A shallow hydrophobic surface bordered by charges asks two things of a binder: nonpolar side chains to cover the middle, and complementary charges to meet the edges. The site on tagatose-6-phosphate kinase from Bacillota offers this mix, with methionine, valine, cysteine and leucine displayed on helices among glutamate, lysine and glutamine, and an aspartate on a loop.

Target sequence: MLLTITLNPSIDRRYSTKGFEKGKIFRTDDFQYTPGGKGINVSKVIKALDEPVVATGFLGGRAGSFIKEKLDEMNITSDFISIKGETRSCIAILSDDGSQTEILEPGPLILQEDMERFVCLYEKLIVDTDLVCASGSLPRGLSLDTYKVLIQLANKQGKKFILDTSGEALKQGIEAKPYLIKPNREELESLIGKSICSENDIIKAAKSIINKGISIVAVSLGEEGSLVFNDNYMYRVKTPKINAINPVGSGDSMIGGFAVSIKRNYDFEDMLRLAAACGTANAMEEETGKVDINKVNKLMNEIIIEKVIL

Starting minibinder: MLAAYEAPIESLEELLQDAQAEGDPERAAFFQRLLDIVEEEYAEARARSGGSSSRRRRRRRRR

The predicted pose of the binder on its target:
């Protein structure tokens, strides 16, 4: 069983409009409300790959109930801590000129007692878990070392942990030695406190992180694919050209592919193929965290991997 | 099941000891509160399942 953690989920409210200008009223019947949050996207991909998954985190209010209902409709098992505050919304307005305007709420305040209930639930869930995935920002009220604590607890029980976050939460999280991290260039720069201007800069940064006890560093480079590092090798992963519809959720879909591959004990290159194929397949979908398994299987054969000795 | 409590208790005991050794009283209090919660739940689960002495054999130990 795989466990996914979304500590700051959202309702993603998407509106399509004919034009969009400040100070005007716009009416549309083209809108969609979906369960949002990086770990929820990961759960959707794991489910599409036919692996048992439990989603956990914090949900509150009527927005939280909406997310729970949507997860039930997707047959995604979930066990969230119910909180007093309202789960946030994130608004996206897509104009017919291709522009996108976003309004992001910060999310509810998490109380100390909410965190205590969550950690107690988490500790029990990981007993029967093969791998934990935690993705996304920390909500207000949680300490910046929250992921560090969760990783320490997983490591004490011999459970692998994938961490996909940014900023100070990532800096403190890596101190507990997660099994895999997936930074982009900016997140990697933040970790090392230096600008990254070349591939050699990426290699140096990733090697320093590996030497701290993290087993896998997967550096995402957008359309250029990724560079993935273990103790002995760098793997350059190239994806085929596709007609991308929505790249949002492709990173989360890669995490789902990594999680499933690790649970299935795939060799390193097959893991990279599945993770990259999931990310690419999601970019061909309108919905975040959605992958067509037939496209995933096809794309795996089209992923180009170059293995380089470090 | 009762096995679902034993690993959490051990993990929290170790992290509590680590926080105490590091001189971090806030973190130690946090782990102590969690340990108290989980042990209470374990005791209740034992009572429902016919109450063996398993919890008493799993001592909360410092080194």
């Amino acid at each position: 069983m795989l466990l996914t953690i979304t500590l700051n989920p959202s309702i993603d409210r998407r509106y399509s409009t004919k034009g969009f200008e400040k100070g005007k009223i716009f009416r549309t019947d083209d809108f969609q409300y979906t369960p949002g949050g990086k770990g929820i996207n990961v759960s959707k991909v794991i489910k599409a790959l036919d692996e048992p998954v439990v989603a956990t985190g914090f949900l509150g209010g009527r927005a939280g109930s909406f997310i729970k209902e949507k997860l039930d409709e997707m047959n995604i098992t979930s066990d969230f801590i119910s909180i007093k505050g309202e789960t946030r919304s994130c608004i996206a307005i897509l104009s017919d000129d291709g522009s996108q305007t976003e309004i992001l709420e910060p999310g509810p305040l998490i109380l100390q007692e909410d965190m205590e209930r969550f950690v107690c639930l988490y500790e029990k869930l990981i007993v029967d878990t093969d791998l934990v995935c935690a993705s996304g920002s920390l909500p207000r009220g949680l300490s910046l070392d929250t992921y560090k604590v969760l990783i320490q607890l997983a490591n004490k029980q011999g459970k692998k942990f994938i961490l996909d976050t940014s900023g100070e939460a990532l800096k403190q999280g890596i101190e507990a030695k997660p099994y895999l991290i997936k930074p982009n260039r900016e997140e990697l720069e933040s970790l090392i406190g230096k600008s990254i201007c070349s591939e050699n800069d990426i290699i140096k940064a990733a090697k320093s992180i590996i030497n701290k006890g993290i087993s896998i560093v997967a550096v995402s480079l957008g359309e250029e694919g990724s560079l993935v590092f273990n103790d002995n090798y760098m793997y350059r992963v190239k994806t085929p050209k596709i007609n991308a519809i929505n790249p949002v959720g492709s990173g989360d879909s890669m995490i789902g592919g990594f999680a499933v591959s690790i649970k299935r004990n795939y060799d390193f290159e097959d893991m990279l193929r599945l993770a990259a194929a999931c990310g690419t397949a999601n970019a061909m979908e309108e919905e975040t965290g959605k992958v067509d398994i037939n496209k995933v299987n096809k794309l795996m054969n089209e992923i180009i991997i170059e293995k380089v000795i470090l | 099941m009762l096995a679902a409590y034993e690993a959490p208790i051990e993990s929290l005991e170790e992290l509590l000891q680590d926080a105490q050794a590091e001189g971090d009283p806030e973190r130690a209090a946090f782990f102590q509160r969690l340990l108290d919660i989980v042990e209470e739940e374990y005791a209740e689960a034992r009572a429902r399942s016919g109450g063996s002495s398993s919890r008493r054999r799993r001592r909360r130990r410092r080194r």

The binder has 63 residues, so every residue numbered above 100 here is the target's. Initially, binder helix 1 runs from target K124 and V127 toward K156, while helix 2 covers M115, E116, V119, C120 and V149. None of these binders has been made or assayed, and all structures and outcomes are computed. Each design modifies the current lead, beginning with the starting sequence.

## Design 1: P8I, S11I, R27K

The combination of P8I, S11I and R27K comes out behind in the prediction. In the current lead, P8 rests on target E123 and V127, S11 only grazes the surface, and R27 forms a salt bridge with D145. The variant cannot be placed reliably on the target, so contacts do not reveal which mutation is responsible.

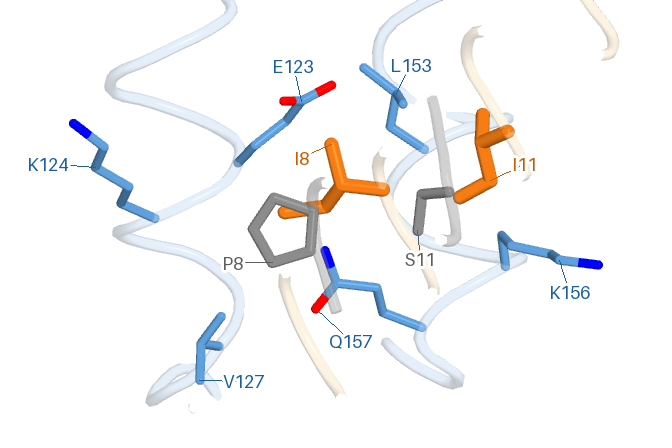
P8I and S11I near target E123, K124, V127, L153, K156 and Q157, with old side chains in gray, new ones in orange and target residues in blue. Throughout, dashed lines are the polar contacts of just the one model drawn; the text counts only contacts that most of the models share.

## Design 2: A3P, Y5W

A3P with Y5W is inferior by the score. Beforehand, A3 has no stable partner and Y5 lies against target K124; afterward, the binding geometry is uncertain. Proline may disturb the start of helix 1, or the larger indole may fit poorly beside the lysine.

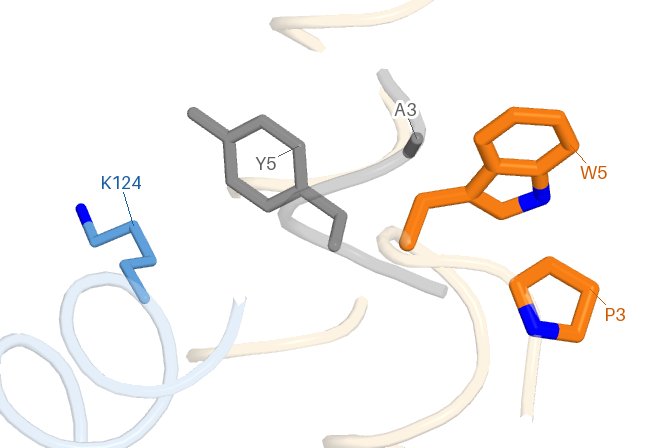
Y5W and A3P, shown with target K124.

## Design 3: V38M

With V38M alone, predicted binding is much stronger. Valine at this helix 2 position contacts target C120, whereas methionine reaches both C120 and K124. The longer, flexible side chain probably covers the hydrocarbon portion of the lysine, and it also suits a helix better than β-branched valine. This design becomes the current lead.

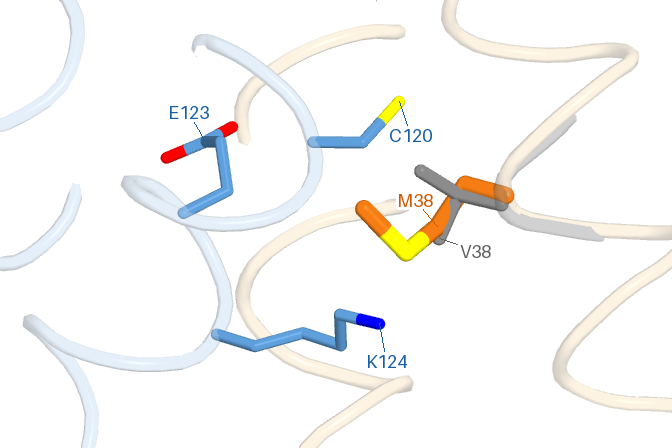
V38M beside target C120, E123 and K124.

## Design 4: D18E, R27K

The pair D18E and R27K is computed to be favorable. Both retain their charges and salt bridges, position 18 on helix 1 with target K156 and position 27 on helix 2 with D145. The unchanged partners leave the gain unexplained, although glutamate's extra reach and helix preference could contribute. Both mutations are carried forward.

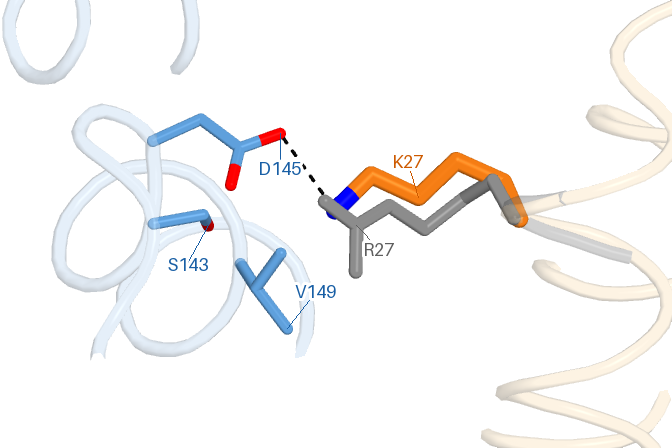
R27K with target S143, D145 and V149.

## Design 5: L12I, L15F, E41A

Together, L12I, L15F and E41A come out far behind in the prediction. Position 12 stays peripheral, and F15 meets target Q152, L153 and K156, as leucine does. Alanine, however, cannot maintain the E41 salt bridge to K124.

Elsewhere, S11 gains a hydrogen bond to target E123, F30 reaches E116 and L34 reaches C120, while the A7–Q157, K27–D145 and F31–V149 contacts disappear. The missing charge or a shift caused by the rigid ring could account for the loss.

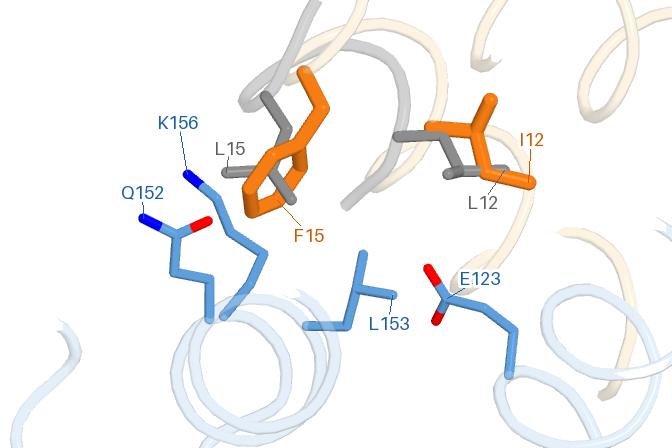
L15F and L12I near target E123, Q152, L153 and K156.

## Design 6: L12G, E14D, E41G

For L12G, E14D and E41G, predicted binding is much weaker, and no dependable complex emerges. In the current lead, E14 lies along target K156 and pairs with its charge, E41 pairs with K124, and L12 skims E123 and L153. The mutations shorten one acid and remove the other, and a glycine in each helix may also loosen the fold.

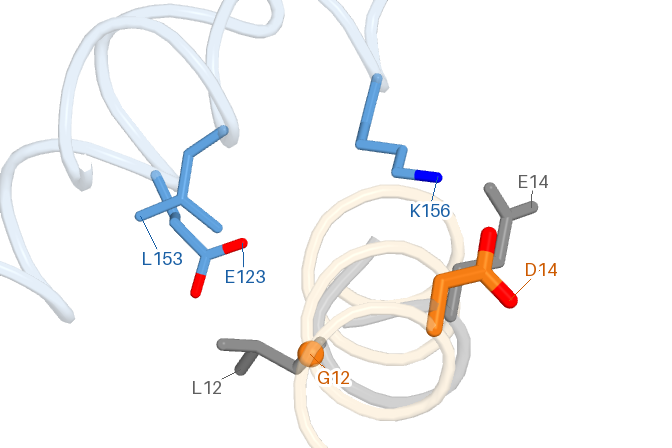
E14D and L12G with target E123, L153 and K156.

## Design 7: S11I

On its own, S11I is computed to be unfavorable. Isoleucine keeps the serine's contact with target K156 and adds Q157, but A7 leaves Q157, K27 loses D145 and F30 loses M115, even as L34 gains C120. The bulkier side chain on helix 1 seems to shift the binder at the expense of existing interactions.

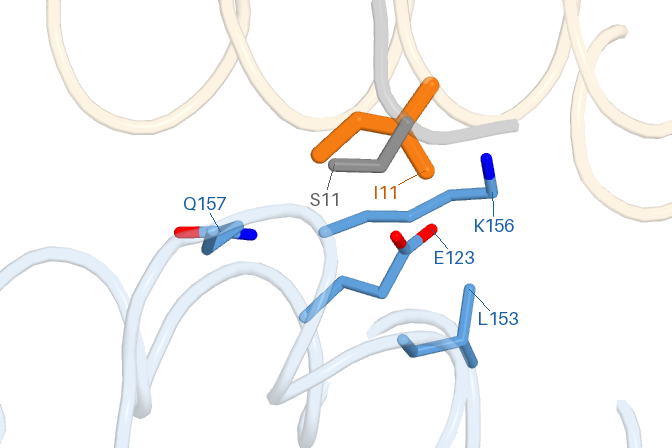
S11I among target E123, L153, K156 and Q157.

## Design 8: F31D, L34M, E41D

The helix 2 mutations F31D, L34M and E41D give a design that is far inferior by the score. M34 preserves the contacts with target E116 and V119, but D31 no longer covers V149, and D41 merely brushes K124 without a salt bridge. F30 moves onto V149 and I37 onto E116, while the A7–Q157, L15–Q152 and K27–D145 contacts lapse. Trading an aromatic ring for a charge and shortening the acid are both plausible costs.

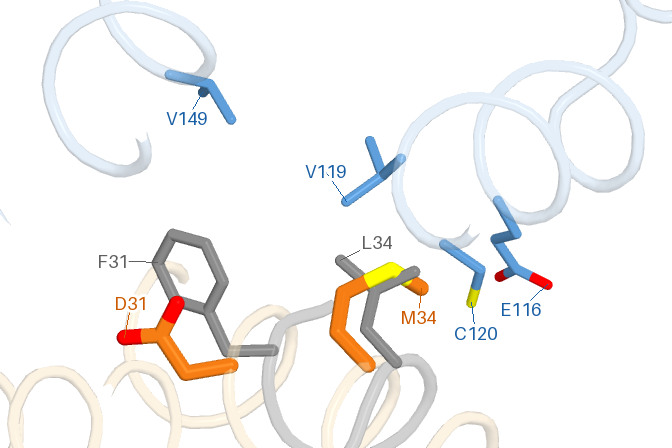
L34M and F31D with target E116, V119, C120 and V149.

## Design 9: P8W, L15K

P8W plus L15K falls far behind in the prediction. The original P8 sits on target E123 and V127, and L15 on Q152, L153 and K156; the replacements have no trustworthy placement. Tryptophan may be too bulky, and lysine would bring a positive charge close to nonpolar L153 and like-charged K156.

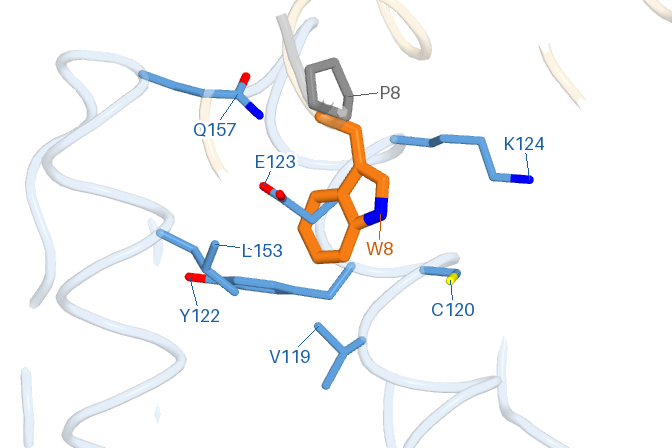
P8W, with the variant overlaid on the earlier design's pose, near target V119, C120, Y122, E123, K124, L153 and Q157.

## Design 10: E18D, K27R, F30L

Combining E18D, K27R and F30L is computed to be strongly unfavorable. The two reversions keep their salt bridges to target K156 and D145, and R27 also touches V149. Leucine gives up the F30 contact with M115 and only skirts Q112 and E116. Undoing design 4 probably explains part of the decline, and losing the ring may add to it.

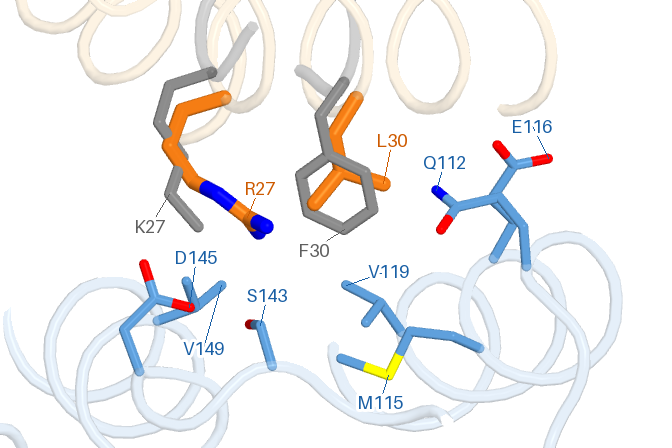
K27R and F30L with target Q112, M115, E116, V119, S143, D145 and V149.

## Design 11: P8Q, L15I

With P8Q and L15I, predicted binding is much weaker. The modelled complex is too uncertain to show whether position 8 still meets target E123 and V127, or position 15 the patch around L153. Glutamine may be too polar, and the β-branch of isoleucine may fit that patch poorly.

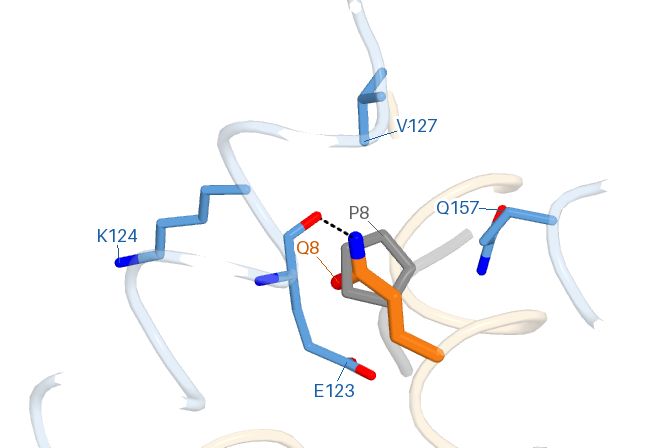
P8Q near target E123, K124, V127 and Q157.

## Design 12: P8I, L15M, L34V

The design carrying P8I, L15M and L34V is superior by the score. Position 8 keeps target E123 and exchanges V127 for K124. M15 retains Q152, L153 and K156, and V34 retains E116 and V119. The start of helix 1 appears to reseat: A4 takes over V127, Y5 withdraws from K124, and A7 replaces its packing against Q157 with a backbone hydrogen bond. F30 also gains E116.

Replacing proline may regularize the helix, but P8I also occurs in design 1, which comes out behind, and no mutation here can be credited alone. All three join the current lead.

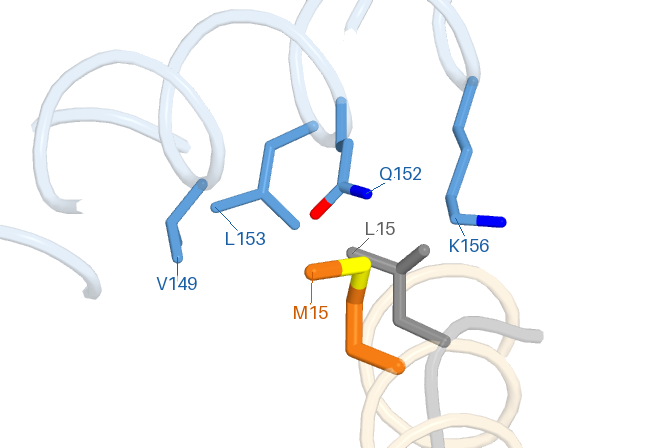
L15M beside target V149, Q152, L153 and K156.

## Design 13: Y5W, E14Y, V34Y

Introducing Y5W, E14Y and V34Y puts the design far behind in the prediction, without a well-defined binding mode. Y5 has little contact to lose, but E14Y removes a charge partner of target K156. Tyrosine at position 34 may also crowd E116 and V119, against which leucine, methionine and valine all fit.

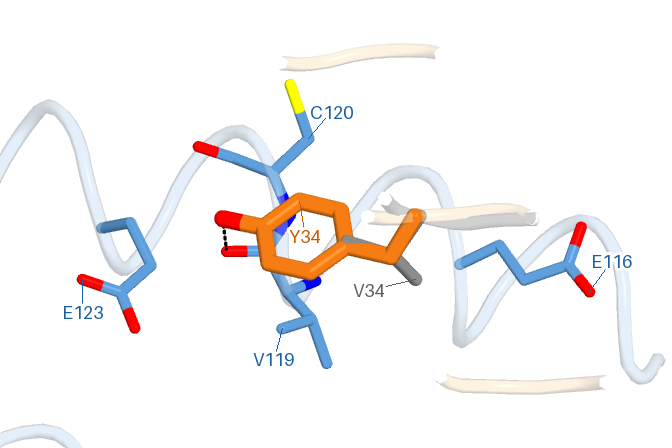
V34Y with target E116, V119, C120 and E123.

## Design 14: A7R, S53P

A7R with S53P leaves predicted binding essentially unchanged. Position 7 hydrogen-bonds to target Q157 through its backbone, which arginine does as well as alanine. Position 53, in helix 3, has no lasting target contact in either form. Neither mutation is kept.

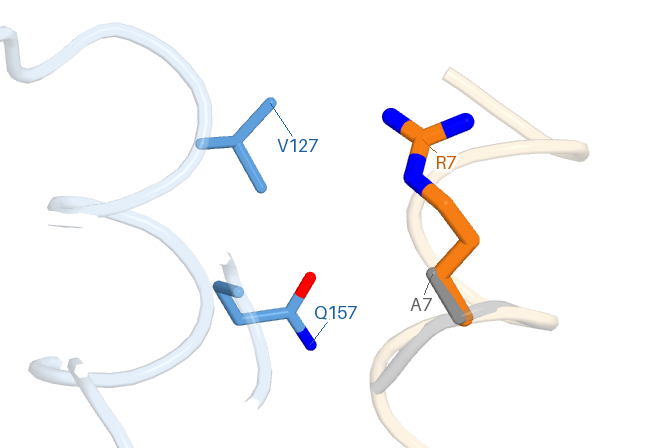
A7R near target V127 and Q157.

## What the predictions favor

The best overall is design 12, which carries P8I, L15M, D18E, R27K, L34V and V38M and comes out far ahead of the start in the prediction.

Final sequence: MLAAYEAIIESLEEMLQEAQAEGDPEKAAFFQRVLDIMEEEYAEARARSGGSSSRRRRRRRRR

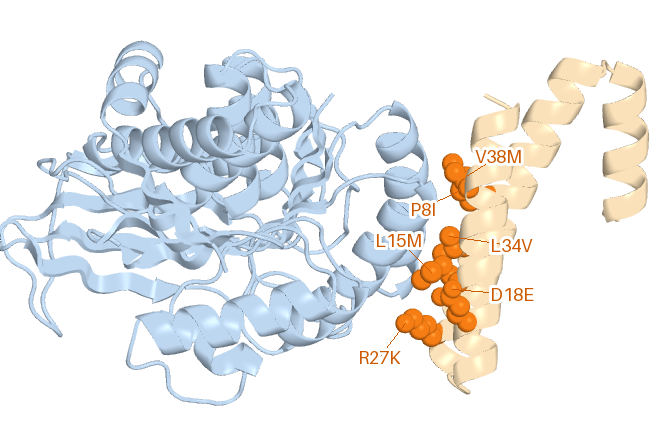
The final complex, with the target in pale blue, the binder in pale orange and side chains that differ from the start as orange spheres.

The predictions favor two helices presenting a shared nonpolar face. The clearest preference is for methionine at binder position 38, spanning target C120 and K124. Alongside it, I37 covers C120, F30 covers M115, E116 and V119, and F31 covers V149. I8 against E123 and K124, M15 near L153, and V34 on E116 and V119 are supported as a set.

Around this face, the favored binder matches the target's charges: E14 and E18 with K156, E41 with K124, K27 with D145, and R33 with E116. R33 and I37 are never varied, so their roles rest on modelled contacts alone.

Small serine is preferred to isoleucine at position 11. Judging only from combined mutations, the predictions also argue against shortening or removing the interface glutamates, replacing the phenylalanines, putting glycine in the helices, placing polar residues at 8 or 15, and adding bulky aromatics at 8, 15 or 34.